Scientist: The target is the addiction module antitoxin RelB from Desulfobacterales: MAYRLIYHADVKNTDLPKIDNKNKAMIKRAIKEHLAMQPEKYGSPLRRTLKGYWKLRVGDYRVIFKISGYDIFILGIMNRKSVYSQINKRVVVQ

The starting minibinder is: SIENEEELREIMNKFRELFEEAVDARDEDLIEDIHLRALEDLKEVLDPEEFEEYARRLLMLVIMLIIDVADLLEEEEERRRRKGGKGKNQ

Backbone model:
Amino acid sequence: MAYRLIYHADVKNTDLPKIDNKNKAMIKRAIKEHLAMQPEKYGSPLRRTLKGYWKLRVGDYRVIFKISGYDIFILGIMNRKSVYSQINKRVVVQ
Amino acid sequence: SIENEEELREIMNKFRELFEEAVDARDEDLIEDIHLRALEDLKEVLDPEEFEEYARRLLMLVIMLIIDVADLLEEEEERRRRKGGKGKNQ
């Protein structure tokens, strides 16, 4: 039985539109063919204070997700090349 | 609230600096500890709705930082293996 995929609105509206079509197709295929079928085999759990969250590596991208029953909640898709930029953008009061 | 805006800015600037230092040190445990302390400080100055919004943004940032640090450590280890791993065994 395959897991049901539920995408957070930010993934649909912000993360995916920033990704070119070739990488977007690669990521969606990995989610559908690997994650939705065997999330605990292909995903890696986070630990300590982040227990319950998972990551999936797809090339230069990481897919952040949670598992609940037979639902997989896709919470974010990120490119690994931006750590300091993310700190500056996300820690500034808007 | 407006009276909390200055206090919120001070909290966020403090944690920005702490996160940068923890990433530079490749210290994943410290990143997580900073995360917990930031949530405690934010909860004191934000109402529940504001807190939930900032808590989500902070959670996604922390997850990104943890993943990026892990990737940096892996790249550093791979680079050491290619150079023959002088003075180090896998």

All structures and binding effects here are inferred by computation, not observed.

Would I regret ordering the binder mutant F19L, V23L, L36F?

Colleague: Probably; predicted binding gets worse. L23 shifts from target V83 to Y84, L19 loses a marginal contact, and F36 stays against target T49. Binder D29 and E32 lose backbone hydrogen bonds with the target's R48–T49 loop, which may explain the decline.

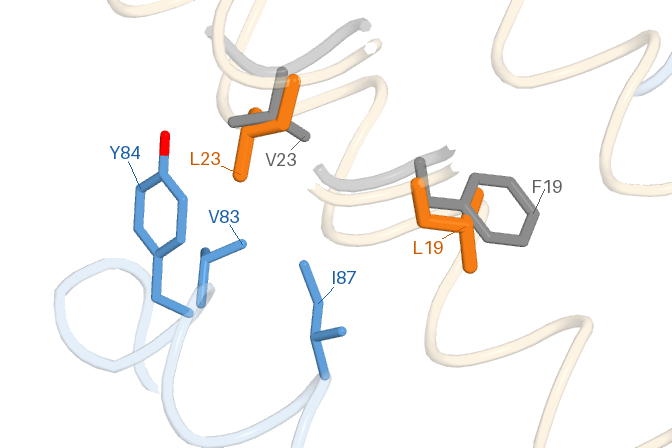
V23L and F19L near target V83, Y84 and I87, with old side chains gray, new ones orange and target residues blue. Only one of the repeated predictions is pictured each time, with dashes for its possible hydrogen bonds; the text follows the consensus of the predictions, so the two can differ.

Scientist: Is L8F, M64Y, I67Q likely to gain or lose affinity?

Colleague: Likely to lose a lot. F8 lets go of target V93. On helix 3, Y64 and Q67 gain hydrogen bonds but give up packing against target R90 and R62, respectively, apparently a poor trade.

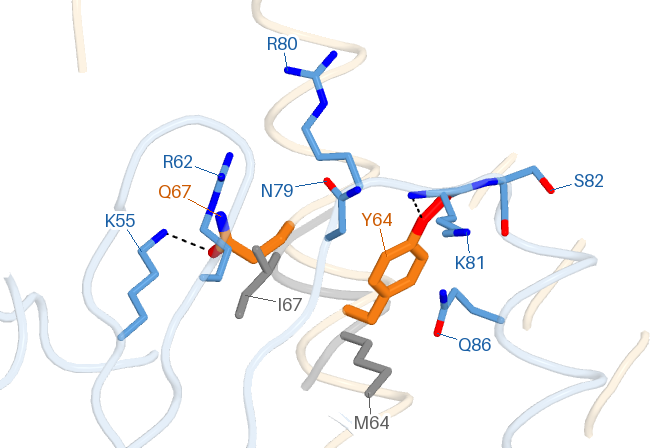
M64Y and I67Q near target K55, R62, K81 and Q86.

Scientist: What are E20F, R56E, D68Y and K83G likely to do to binding?

Colleague: Likely enhance it, so this mutant becomes the parent. F20 and Y68 both reach target Y84, suggesting that this helix prefers aromatic neighbours to acidic ones. E56 hydrogen-bonds to target H8, giving up the salt bridge to target D10. Binder position 83 makes no lasting contact either way.

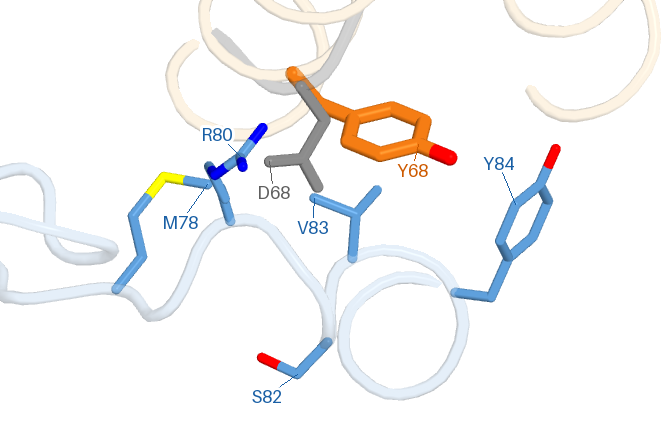
D68Y near target R80, V83 and Y84.

Scientist: Could F20L, R57Y, M60T and M64N boost binding?

Colleague: No, they likely reduce it sharply. Binder M60 lies against target I64 and L75, whereas T60 holds neither, and N64 also loses target I64. Short polar side chains probably cannot cover these hydrophobic strands.

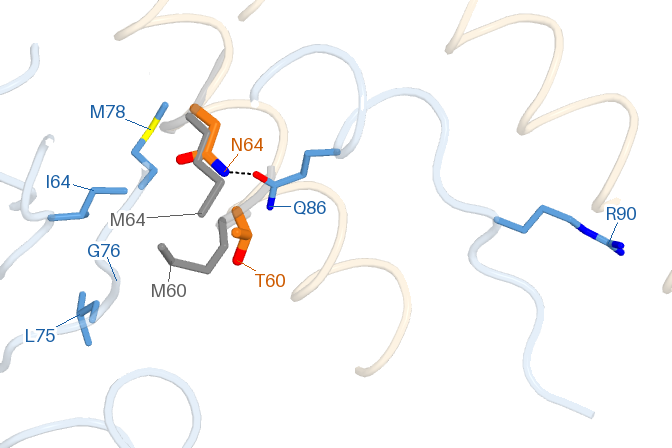
M64N and M60T near target I64, L75 and M78.

Scientist: Tell me whether D29E, I63L, M64W and Y68S affect binding.

Colleague: They aren't predicted to. W64 adds contact with target R62 and I77, while L63 loses target L46, S68 loses target Y84, and E29 lacks the backbone hydrogen bond to target R48. Gains and losses may cancel.

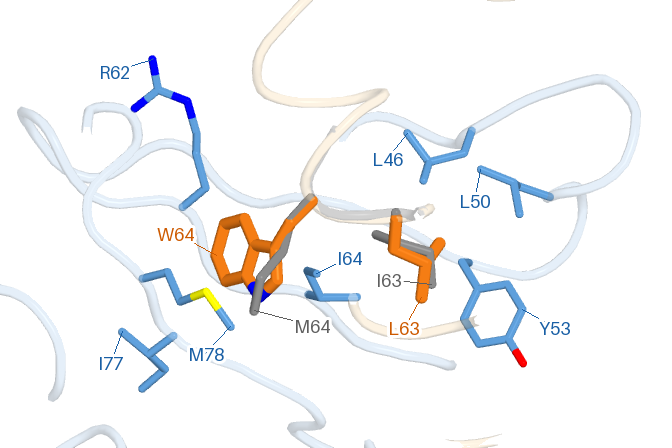
M64W and I63L near target L46, R62, I64 and I77.

Scientist: With M12R, E32S, E56F and E74K, would the binder hold on more firmly?

Colleague: No, less firmly, by prediction. On helix 2, E32 forms a salt bridge with target R48 and a hydrogen bond to the backbone of target T49; the short, neutral serine keeps neither. K74 also forfeits a salt bridge to target R57. Either change could contribute.

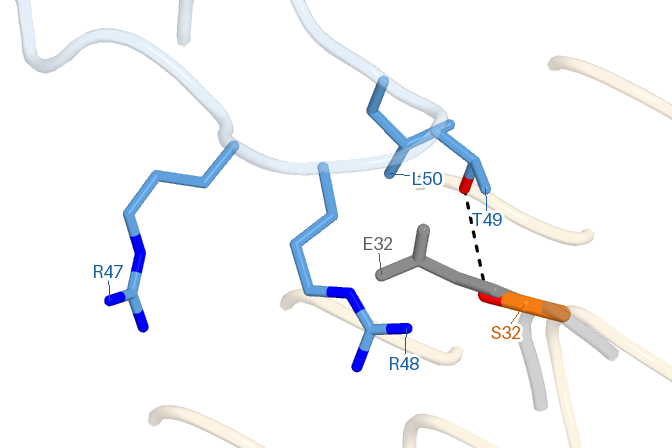
E32S near target R48, T49 and L50.

Scientist: Would I regret ordering M12F with Y68M?

Colleague: Not really; predicted binding is unchanged, and the parent stays. F12 still meets target V93, and M68 covers target V83 and Y84, so that contact seems not to require a ring.

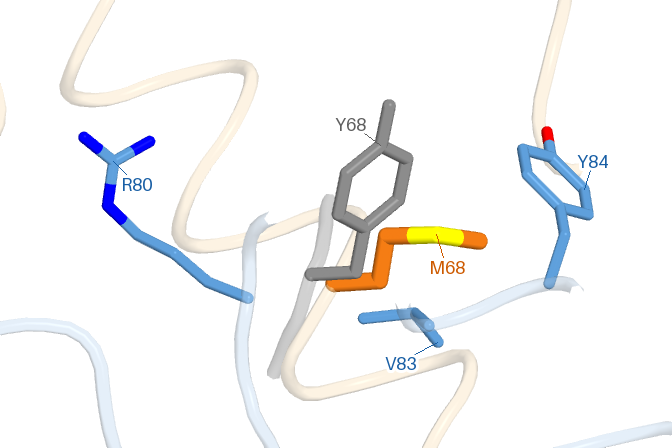
Y68M near target R80, V83 and Y84.

Scientist: Should F20Y, I66V and A70G gain or lose affinity?

Colleague: They're expected to gain, and all are carried forward. Y20 keeps target Y84, adds I87 and hydrogen-bonds to N88, plausibly through its new hydroxyl. V66 retains target L50, and G70 gives up only a glancing contact. The tyrosine is an appealing explanation, but its effect isn't isolated.

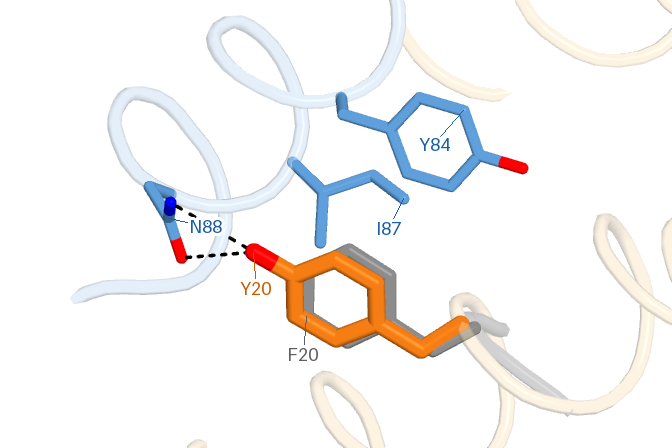
F20Y near target Y84, I87 and N88.

Scientist: What should M12L, Y54W and L58I do to binding?

Colleague: Likely nothing. Along the target's tail, L12 trades V92 for V93. W54 keeps target V93 but loses its hydrogen bond to the Q94 backbone, which seems dispensable here.

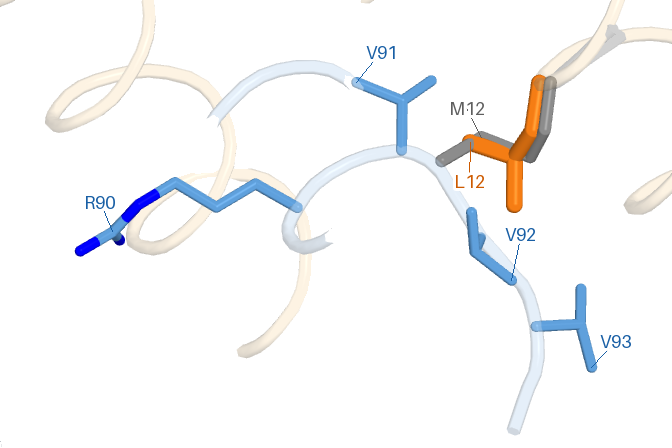
M12L near target V91, V92 and V93.

Scientist: Could R9L, L59I, M60S and I67E strengthen binding?

Colleague: No, they likely weaken it greatly. Binder I67 nestles among target L46, K55, R62, I64 and M78. E67 forms a salt bridge with K55 but abandons the rest, and S60 loses target I64. Despite the nearby positive charges, this site appears to want hydrophobic packing.

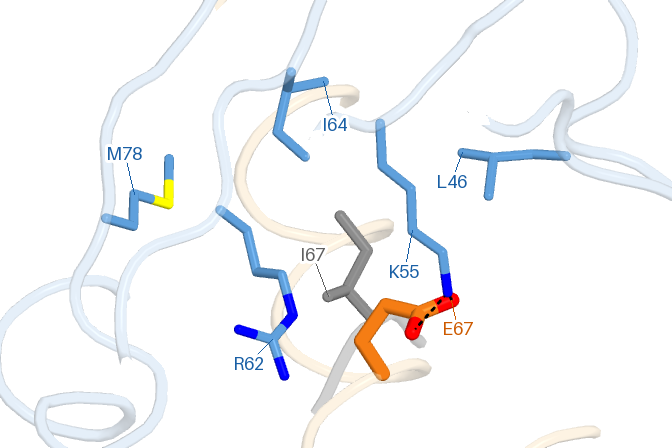
I67E near target L46, K55, R62, I64 and M78.

Scientist: Do M12L and R16K affect binding?

Colleague: Not in the predictions. Both mutations conserve the chemistry of helix 1: L12 lies along the valines of the target's tail, and K16 rests on target I87 and V91 as arginine does.

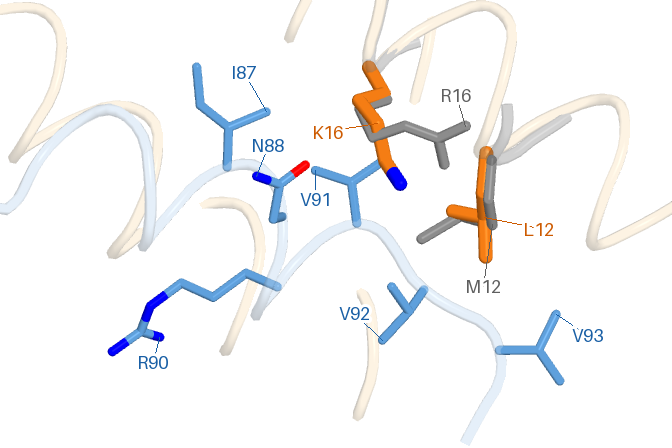
R16K and M12L near target I87, V91, V92 and V93.

Scientist: Would V23P, E32W and I67V give a firmer hold?

Colleague: No, the modelled hold is far weaker. W32 loses glutamate's polar bonds to target R48 and T49, and the smaller V67 no longer reaches target I64. P23 only grazes target Y84, and proline may also distort helix 1.

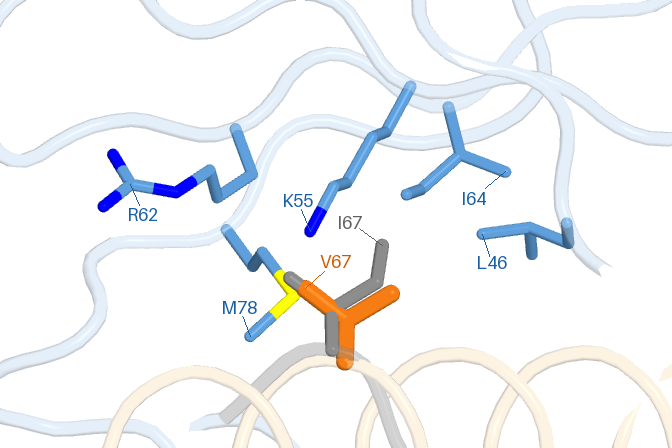
I67V near target L46, I64 and M78.

Scientist: Is F19N, R57Q, L65Y, Y68L an order I'd regret?

Colleague: Probably; computed binding worsens. N19 loses target I87 and V91, and Q57 loses arginine's hydrogen bonds to the target's tail. Y65 and L68 still touch the target's helix, but binder Y20 parts from its I87 and N88, perhaps displaced by the bulkier Y65.

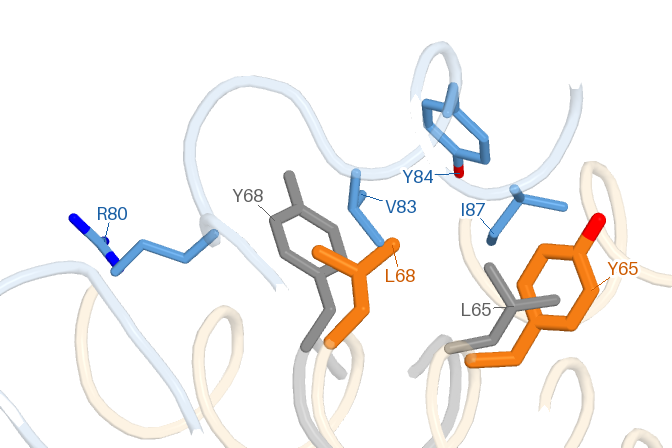
Y68L and L65Y near target V83, Y84 and I87.

Scientist: Is affinity likely to rise or fall with L61E, I67Y and D71W?

Colleague: Likely to fall steeply. E61 leaves leucine's place against target Q86, I87 and R90. Y67 loses target L46 and R62, and W71 replaces salt bridges to target K55 and R62 with packing that apparently cannot compensate.

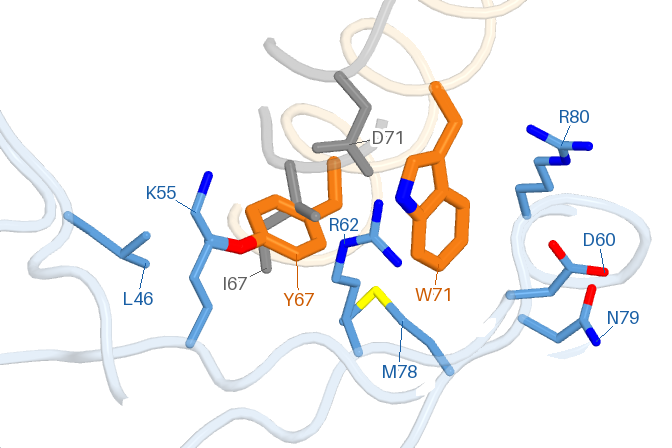
I67Y and D71W near target K55, R62, M78 and R80.

Scientist: What are F15L and V62A likely to do?

Colleague: Likely enhance binding, making this the new parent. L15 settles against target V91, which phenylalanine only brushes, and binder M12 gains target V93. However, A62 largely withdraws from target L50 and other contacts disappear, so the contacts explain the gain only partly.

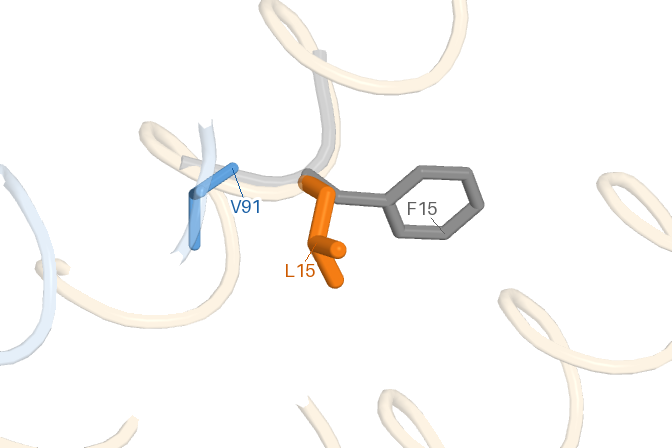
F15L near target V91.

Scientist: Could M60K, A62M and L65F boost binding?

Colleague: No, a large drop is predicted. K60 leaves target I64, L75 and R90 for a salt bridge with target D10. M62 restores contact with target L50 and F65 keeps leucine's partners, so I suspect the lost packing at binder position 60, though crowding is possible too.

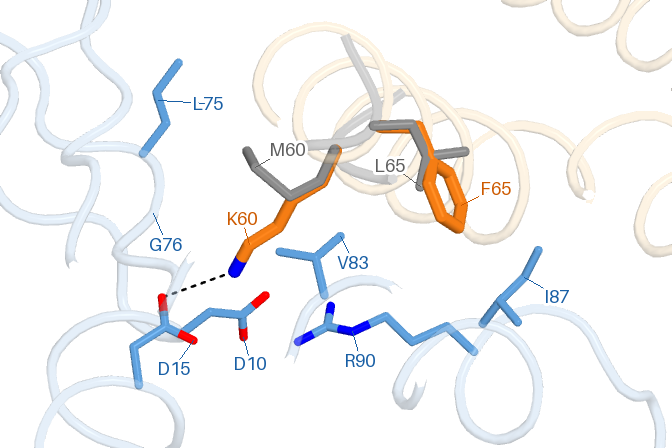
M60K and L65F near target D10, L75, V83 and I87.

Scientist: Tell me whether M12W, L58I and Y68P affect binding.

Colleague: They seem to: predicted binding weakens. W12 loses target V92, while binder L8, L15 and R16 also lose interactions with that tail. Tryptophan may be too bulky there, and P68 may strain helix 3.

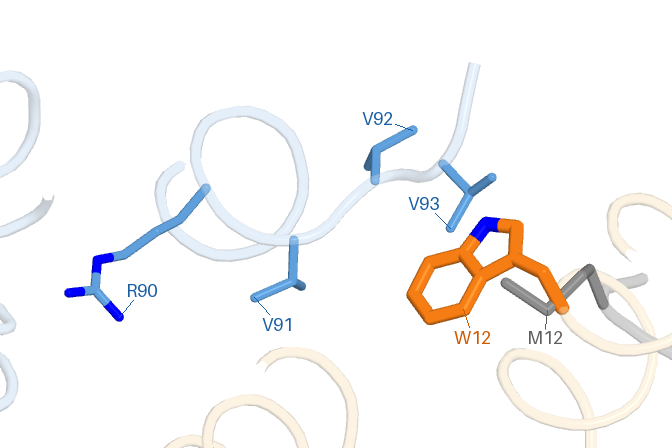
M12W near target V91, V92 and V93.

Scientist: Would the binder hold more firmly with R16K and I63L?

Colleague: No, it's expected to hold about as firmly. K16 loses a hydrogen bond to the backbone of target V91 but stays against that residue. L63 loses target L46 yet keeps L50, Y53 and I64, which apparently suffices.

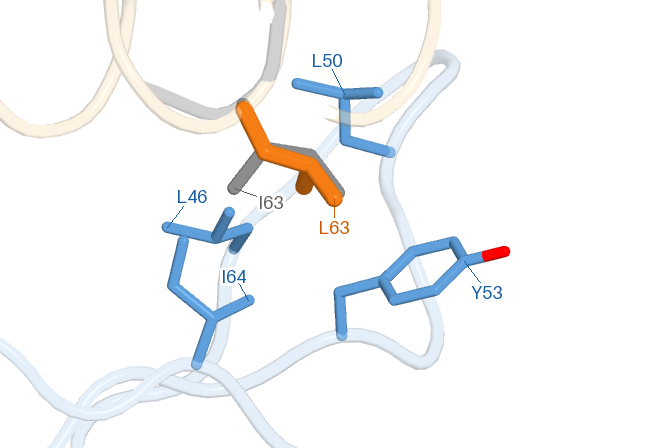
I63L near target L46, L50, Y53 and I64.

Scientist: Would I regret ordering L8N, F19R, V23I and I63L?

Colleague: Probably; modelled binding gets worse. N8, R19 and I23 all lose steady contact, and binder M12 comes away from the target's valines. Since I63L is tolerated in other mutants, the eroded hydrophobic face of helix 1 is the likelier cause.

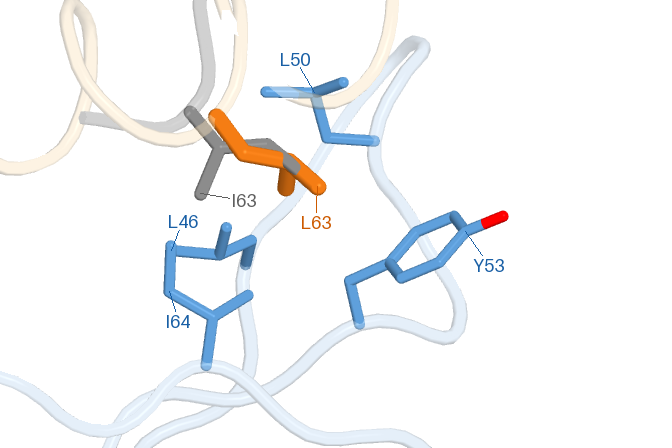
I63L beside target L46, L50, Y53 and I64.

Scientist: Which design comes out best overall?

Colleague: The one carrying F15L, Y at position 20 by way of E20F and F20Y, R56E, V62A, I66V, D68Y, A70G and K83G. It is predicted to bind far better than the starting design: SIENEEELREIMNKLRELFYEAVDARDEDLIEDIHLRALEDLKEVLDPEEFEEYAERLLMLAIMLVIYVGDLLEEEEERRRRGGGKGKNQ

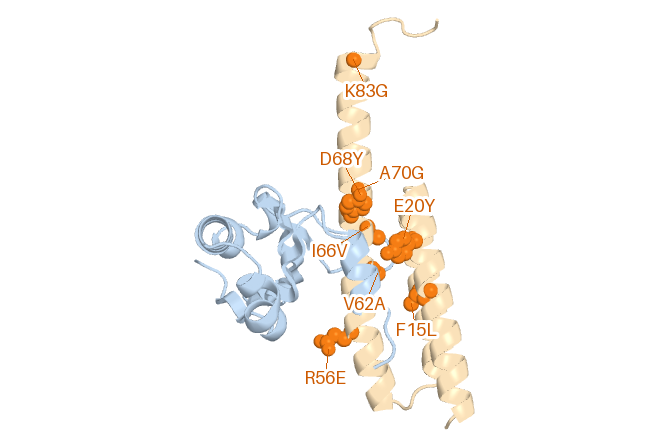
The final complex, with the target pale blue, the binder pale orange and side chains that differ from the start as orange spheres.

Scientist: So what does this target want from a binder?

Colleague: The mutations come in groups, so individual roles are inferred. The predictions favor a hydrophobic face on helix 3: M60, I63, M64 and I67 over target L46, L50, Y53, I64, L75 and M78, with binder L61 and L65 against target I87. On helix 1, they favor nonpolar residues at 8, 12, 15 and 19 along the target's valine tail, and tyrosine at 20 beside target Y84 and N88. Acids suit binder positions 29, 32 and 33, facing target R48, and 71, facing target K55 and R62.

Conservative swaps at binder positions 12, 16 and 63 look tolerable. The predictions argue against polar residues at 60 or 67, even when they add a salt bridge, and against losing E32, making 19 polar or putting proline in the helices.